# Mutating a minibinder against a TetR family regulator

The target was a TetR family transcriptional regulator from Verrucomicrobiota, possibly a single domain of it, and the binder was a 63-residue helical miniprotein.

Target sequence: MTEKSNKKALIVEVASKLFFEQGYHVTGIKQIIEAADIAKGTFYSHFKSKEELGLEWLRLGHDQWVVCRNKYLDEVGDDPEAQLIALFDYLAQGSKACNYRGCAFINTLAESPDLGCPMRKAIQDYKRGFLAFIRSLVDKRLPNANDEEREQRAGAIYLLFEGATVASQSFCKTGPIDIAKRQVSAILSH

Starting binder: SEAERKLRRAVEEARRRITRPKVIEAIRDALRRGQEGLALHILHFGEGLLLNVAEAYAEAMQQ

The two are predicted to dock like this:
Amino acid sequence: MTEKSNKKALIVEVASKLFFEQGYHVTGIKQIIEAADIAKGTFYSHFKSKEELGLEWLRLGHDQWVVCRNKYLDEVGDDPEAQLIALFDYLAQGSKACNYRGCAFINTLAESPDLGCPMRKAIQDYKRGFLAFIRSLVDKRLPNANDEEREQRAGAIYLLFEGATVASQSFCKTGPIDIAKRQVSAILSH
Amino acid sequence: SEAERKLRRAVEEARRRITRPKVIEAIRDALRRGQEGLALHILHFGEGLLLNVAEAYAEAMQQ
């Protein structure tokens, strides 16, 4: 790794921890610079703004979550229904292990009513990708259903996942996720 | 494989940065249960420390 690559990675690592602990909006560039023990000029050589850093934080978090999610789902086998159910097991165990901090995307939107267009658009794109992932499993499970039926069922499972995330965070427990998980088979059966 | 060795080294280095006992134990529990995806998730998100192991993992999965 080059010295420049090391400094950029350090900035992202330090910022990610601060964003996790106290939130994106309240974390300032000065705080990041001090925590990373770098010069102000070094920060700006890698990121033109906090927003540019925020975009990298969201991208890296999304990319890592996709990797972790896919590895977890692969471990339960190739059955698409089993994978959709396991998606909720993954959510429950991950939420508990991370002390119910919730989804960075949802938290960032809620914390920053004036969130810039680029970050909001990035979050929208990542959530569309997650919905498309769920749809791909629904397609495999229901190959003979029409497009509208598959869309509605994928949307329902997506909303259950989102709602379960928020409810689990709100109550600091996995019970809401267990409720959502139990609806998956019914949604796929009609 | 070479890619799998790179991933394990990256994960091991990242684990050494984890400081909270509950997070460390959660990673170990997941590994004992054979849940590598969960262990990796906790490694990244347990203390908010986003670690750059995604590329090594993706390379290993192509093997």

The binder's third helix supplied most of the starting interface. Its Leu38, Leu40, His41, Ile42, His44 and Phe45 lay across a helical target surface that included Gln64, Trp65, Cys68, Tyr72, Tyr90 and Ala97. On the flanks, binder Arg17, Glu36 and Glu47 formed salt bridges with target Glu13, Lys71 and Lys17, respectively.

All structures and binding changes described here were computed, and none was confirmed by measurement. Each mutant was made from the best design so far, called the current lead, and compared with it.

## A3E

For A3E, the model expected binding to fall sharply. Binder Ala3, in the first helix, had no steady contact with the target, yet the glutamate mutant could not be placed with confidence. The contacts did not explain this, and the starting design remained the lead.

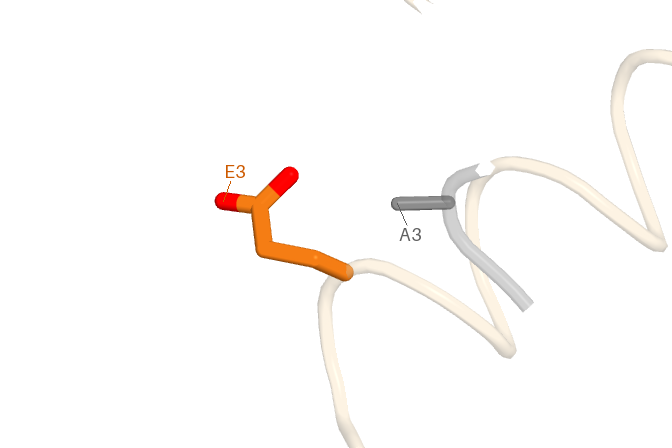
A3E, with no target residue near enough to draw; close-ups show the old side chain in gray, the new in orange and target residues in blue. The close-ups each come from a single predicted structure, whose polar contacts are dashed; only those that persist from model to model count as bonds in the text.

## H44V

The binder was next changed by H44V, and a large enhancement of predicted binding followed. His44, in the third helix, had both packed against target Gln64 and hydrogen-bonded to it. Valine kept only the packing, while binder Leu49 gained a contact with target Lys17.

The hydrogen bond was evidently dispensable. A compact nonpolar side chain may have fitted better here, and it would cost less to remove from water than a polar ring. This mutant became the current lead.

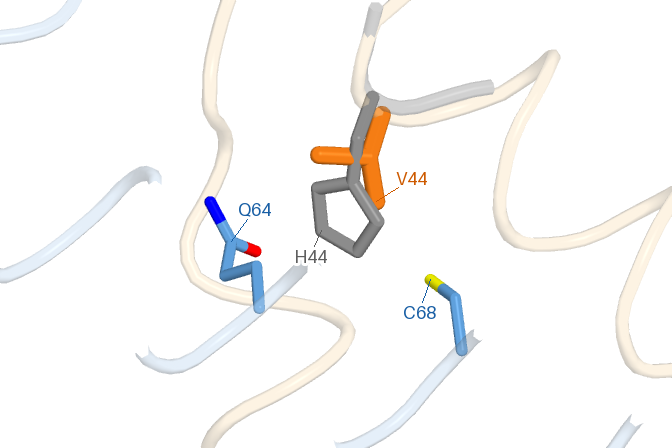
H44V beside target Gln64 and Cys68.

## R17L and E36D

Combining R17L with E36D gave a large loss in predicted affinity. Binder Arg17, in a loop, had paired with target Glu13. Binder Glu36, in the third helix, had paired with target Lys71 and made a backbone hydrogen bond to target Glu75.

Leucine cannot form a salt bridge, and aspartate holds its charge on a shorter arm, so either mutation might have contributed. No reliable pose emerged, and both were dropped.

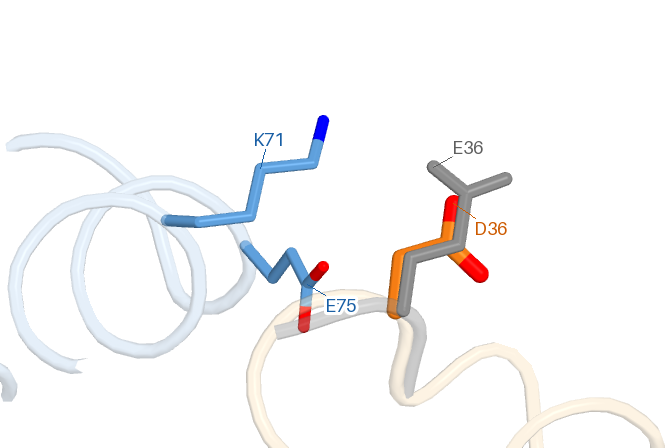
E36D near target Lys71 and Glu75.

## R20V and H41N

The predicted consequence of R20V with H41N was a severe loss of binding. The binder's loop residue Arg20 had no lasting target contact, whereas His41 packed against target Cys68 and Tyr90 and hydrogen-bonded to the latter. Asparagine can form hydrogen bonds but lacks the ring's reach and surface. That made H41N a plausible cause, although it was not tested alone and the pose was too uncertain to interpret. The lead was unchanged.

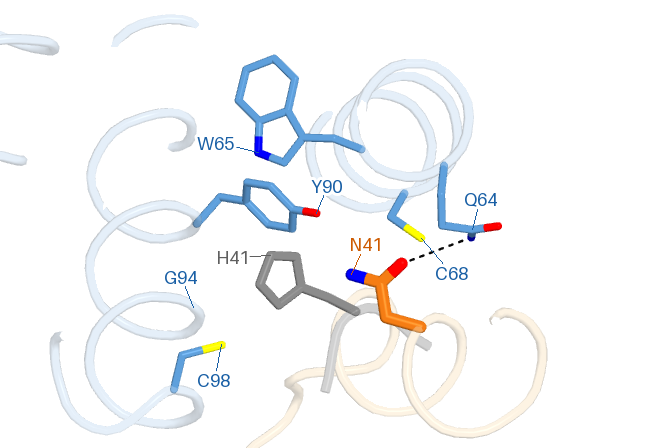
H41N among target Gln64, Trp65, Cys68, Tyr90, Gly94 and Cys98.

## L40P

In the modelled complex, the L40P mutant bound far less favorably than the current lead. Binder Leu40 had rested on target Cys68 from within the third helix. Proline lacks the amide hydrogen that a helix needs, so it probably distorted the main binding element. The mutant had no dependable pose and was discarded.

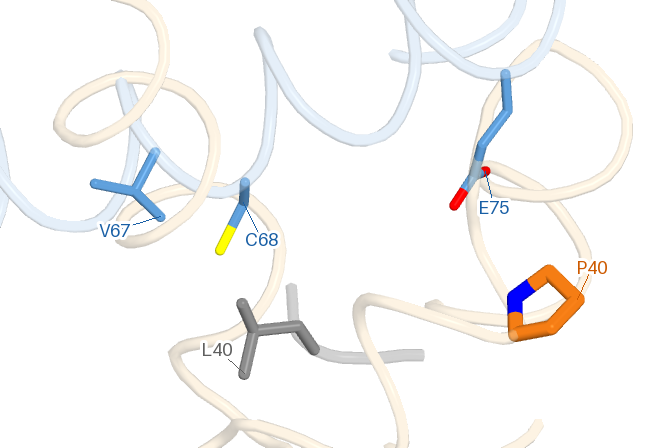
L40P laid onto the earlier design's pose, near target Val67, Cys68 and Glu75.

## R17E and A58K

For predicted binding, R17E with A58K was strongly detrimental. The first mutation put a negative charge where binder Arg17 had paired with target Glu13. The second put a long, charged chain in the fourth helix, where Ala58 had grazed target Val67. Repulsion and crowding were both possible, but neither could be checked because the model found no convincing placement. Neither mutation was kept.

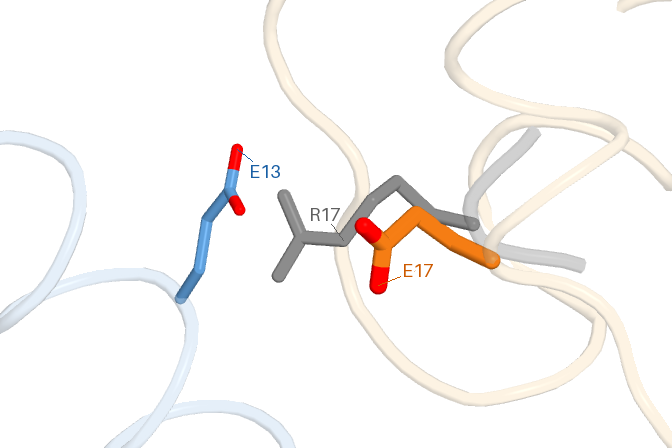
R17E near target Glu13.

## N52Q

With N52Q, the model expected a steep fall in binding. Binder Asn52, in the fourth helix, had only brushed target Ala9, Leu60 and Gln64. Glutamine offers the same amide on a slightly longer chain, yet the pose became unreliable. Such light contacts did not account for the result, and Asn52 stayed.

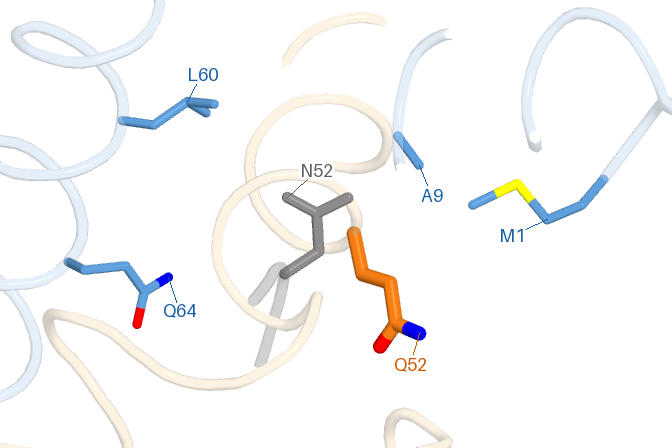
N52Q near target Met1, Ala9, Leu60 and Gln64.

## G48I and L49Y

Introducing G48I and L49Y greatly impaired predicted binding. Both sat in the binder loop after the third helix. Gly48 had shared a backbone hydrogen bond with target Lys17, and Leu49 had packed on target Glu13 and Lys17. The added bulk may have disrupted this close approach, though the two effects could not be separated. No confident pose remained, and the pair was rejected.

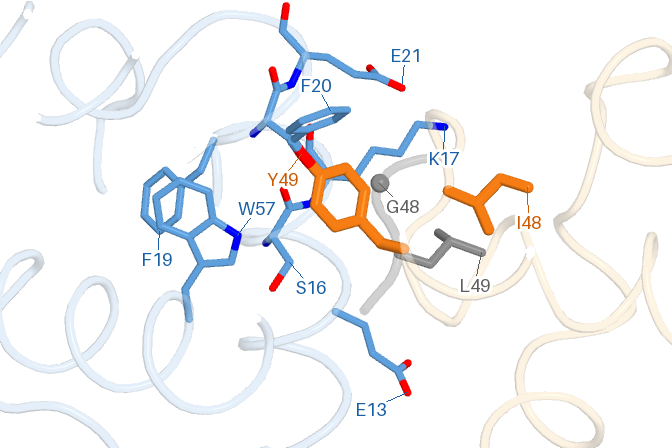
G48I and L49Y near target Glu13, Ser16, Lys17, Phe20 and Trp57.

## G48W

G48W alone produced a large predicted affinity loss, again without a trustworthy pose. A bulky residue at binder position 48 was therefore enough to do the damage. Glycine permits tight turns and close backbone approaches that both tryptophan and isoleucine would probably hinder. The H44V mutant remained the lead.

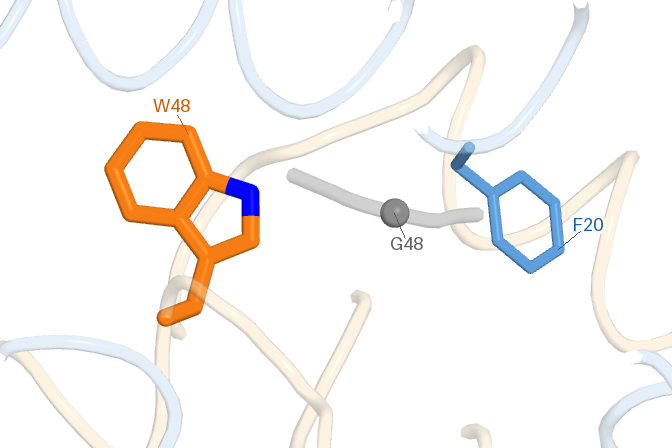
G48W laid onto the earlier design's pose, beside target Phe20.

## E47Q and Q62R

The computed consequence of E47Q with Q62R was a large gain in binding. In the lead, binder Glu47, at the end of the third helix, only grazed target Lys17 and Phe20, and binder Gln62, in the fourth, had no steady contact. Neither new side chain engaged the target consistently.

The binder instead shifted its pose. Its Lys6 gained a hydrogen bond to target Asn6, its Gln35 packed on target Tyr72, and its Leu40 moved from target Cys68 to Lys71. Binder His41 also left Cys68, and Gly48 lost its backbone bond to target Lys17.

Removing an acid and adding a base may have favored this arrangement indirectly, but neither mutation could be credited alone. Both joined H44V in the current lead.

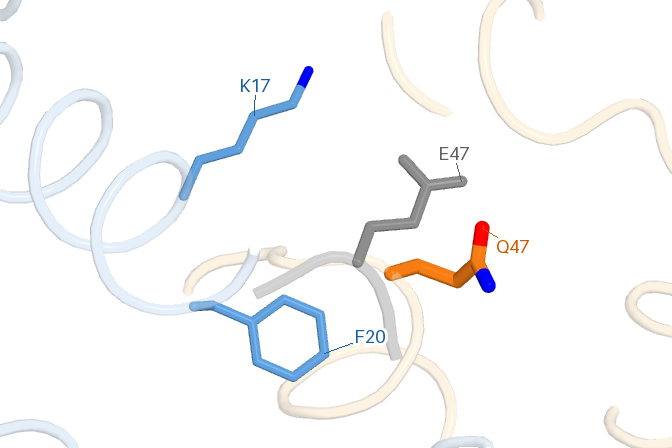
E47Q near target Lys17 and Phe20.

## E55Y

In the model, the E55Y mutant bound about as favorably as the current lead. Binder Glu55, in the fourth helix, had lightly touched target Lys71, and tyrosine merely skimmed Lys71 and Val67. The position seemed too peripheral for a ring to add useful packing. Glu55 was retained.

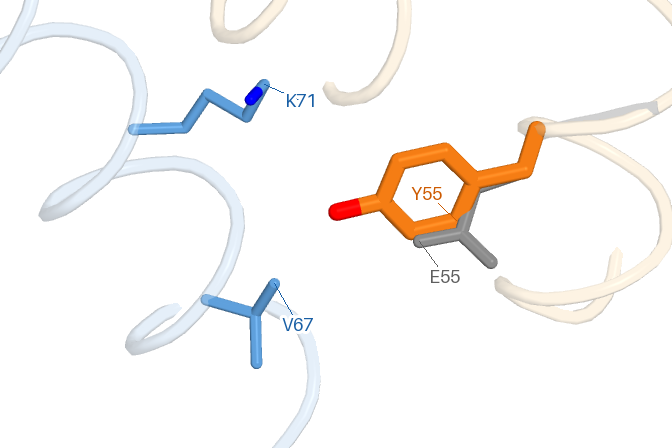
E55Y near target Val67 and Lys71.

## L50F

L50F was highly detrimental to predicted binding. The binder's loop residue Leu50 had made glancing contact with target Leu60 and Gln64, whereas phenylalanine packed against target Ser16, Phe20, Trp57, Leu60 and Gly61. Binder Arg20 also gained a salt bridge to target Glu21, and binder Leu40 and His41 returned to target Cys68.

However, binder Lys6 lost its bond to target Asn6, binder Gln35 left target Tyr72, and binder Leu51 lost its backbone bond to target Gln64. Accommodating the ring apparently cost more across the interface than it gained locally, so Leu50 was kept.

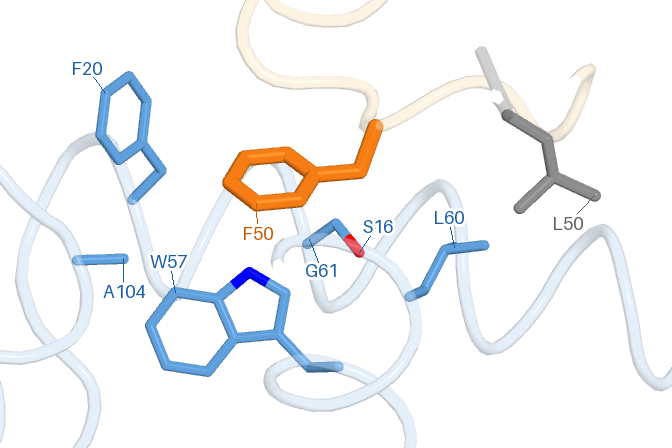
L50F with the old binder laid onto the new pose, among target Ser16, Phe20, Trp57, Leu60 and Gly61.

## R17E and L50Y

For R17E with L50Y, the model expected binding to drop markedly. Binder Arg17 now lay near the like-charged target Lys17, but glutamate formed no steady contact in its place. Binder Tyr50 only brushed target Gln64.

The pose shifted, with binder Leu40 and His41 back on target Cys68 and binder Leu49 on target Ser16. The binder's contacts from Lys6 to target Asn6, Leu40 to target Lys71 and Leu51 to target Gln64 were lost. The resemblance to L50F suggested that a ring at position 50 unsettled the interface, although R17E may have contributed. The lead stood.

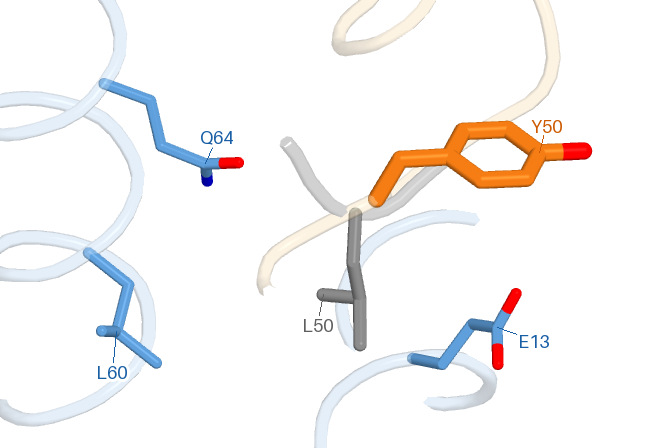
L50Y near target Glu13, Leu60 and Gln64.

## K6R

The K6R substitution had no appreciable effect on predicted binding. Binder Lys6, in the first helix, had hydrogen-bonded to target Asn6, while arginine kept the charge and packed on target Met1 instead. That particular bond thus appeared replaceable. The lead kept its lysine.

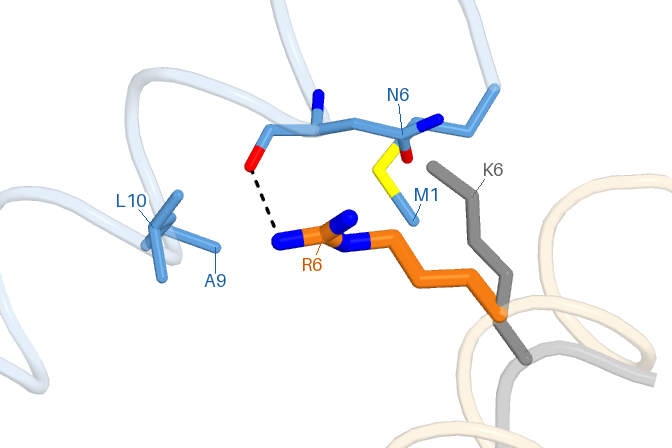
K6R near target Met1, Asn6, Ala9 and Leu10.

## L38N and I42L

L38N together with I42L gave a large loss in predicted affinity. In the binder's third helix, Asn38 kept leucine's contacts with target Tyr72 and Gln93 and added a hydrogen bond to Gln93. Leu42 packed on target Ala97, as isoleucine had.

The contacts alone did not explain the loss. Burying a polar amide may have cost more than the new bond repaid, or leucine's different branching may have fitted poorly. Neither mutation was carried forward.

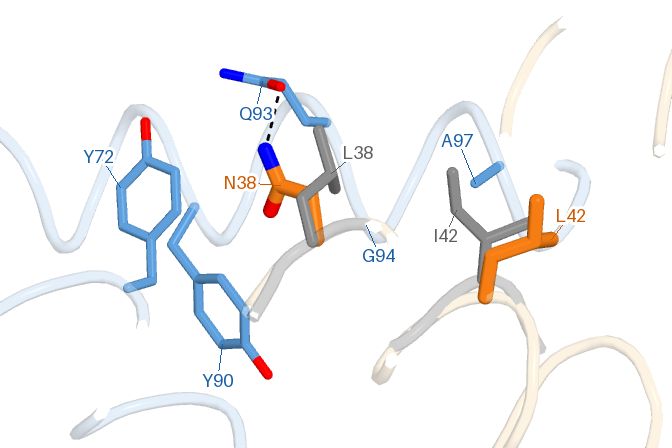
L38N and I42L near target Tyr72, Tyr90, Gln93, Gly94 and Ala97.

## E2R

E2R made little difference to predicted complex formation. Binder Glu2, at the start of the first helix, had scarcely reached target Met1, and arginine made no steady contact. The position probably lay too far out for a charge reversal to matter, and the lead was unchanged.

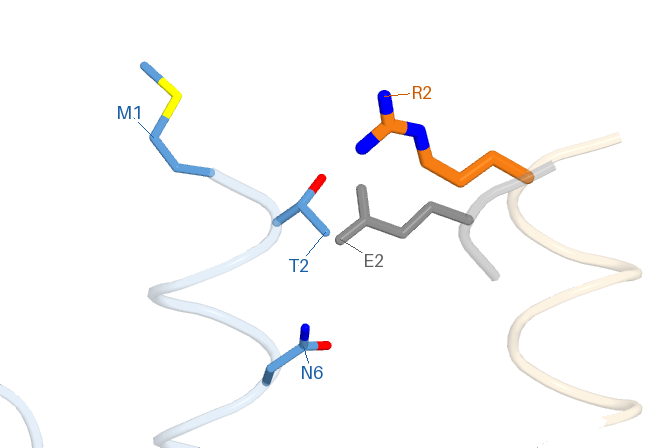
E2R near target Met1, Thr2 and Asn6.

## L38Y and L40I

The mutant carrying L38Y and L40I was modelled to bind much less favorably than the current lead. Binder Leu38 had packed on target Tyr72 and Gln93, and binder Leu40 on target Lys71. Tyrosine might have crowded the first site, while β-branched isoleucine suits a helix less well than leucine. The causes could not be separated, no pose was reliable, and both mutations were discarded.

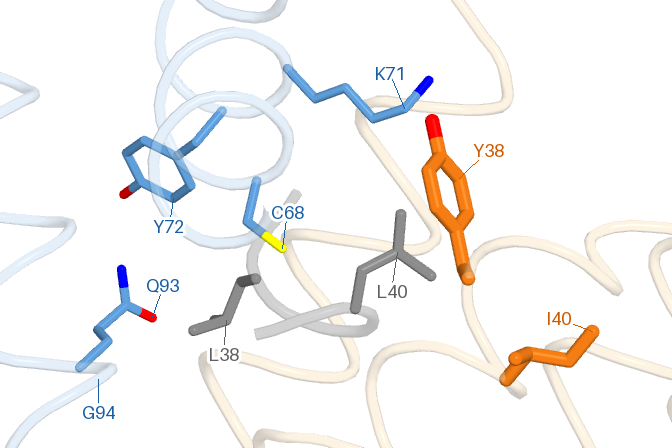
L38Y and L40I laid onto the earlier design's pose, near target Cys68, Lys71, Tyr72, Gln93 and Gly94.

## What the predictions favored

The best design carried H44V, E47Q and Q62R. It had a confidently modelled interface and was predicted to bind far better than the starting binder.

Final binder: SEAERKLRRAVEEARRRITRPKVIEAIRDALRRGQEGLALHILVFGQGLLLNVAEAYAEAMRQ

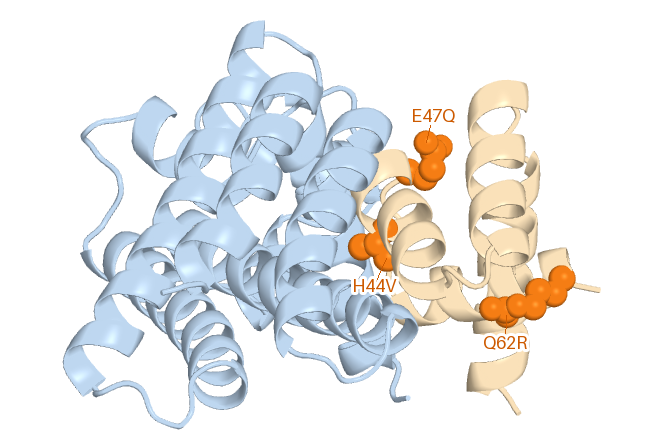
The whole final complex, with the target in pale blue, the binder in pale orange and the side chains that differ from the start as orange spheres.

The predictions favored an intact third helix with a largely nonpolar face. Binder Leu38 met target Tyr72 and Gln93, Leu40 met target Lys71, Ile42 met target Ala97, and Phe45 covered target Gly61, Gln64 and Trp65. Against target Gln64, a compact valine was preferred to histidine at binder position 44. Binder His41 supplied both a ring and a hydrogen bond for target Tyr90.

Around this core, binder Arg33 hydrogen-bonded to target Gln93, and the binder backbone bonded to target Glu75 through Glu36 and Gly37 and to target Gln64 through Leu51. These contacts, like those of Phe45, were never tested in isolation. Gln47 and Arg62 were favored as a pair, while binder positions 2, 6 and 55 tolerated the substitutions tried.

The predictions argued against proline at binder position 40, bulk at 48, aromatic rings at 50 and, for unclear reasons, A3E and N52Q. Replacements at 17, 38 and 41 also fared poorly, though always alongside another mutation. Overall, the modelled target preferred modest side chains that preserved the fit of the whole interface, and extra packing or an extra hydrogen bond was no guarantee of improvement.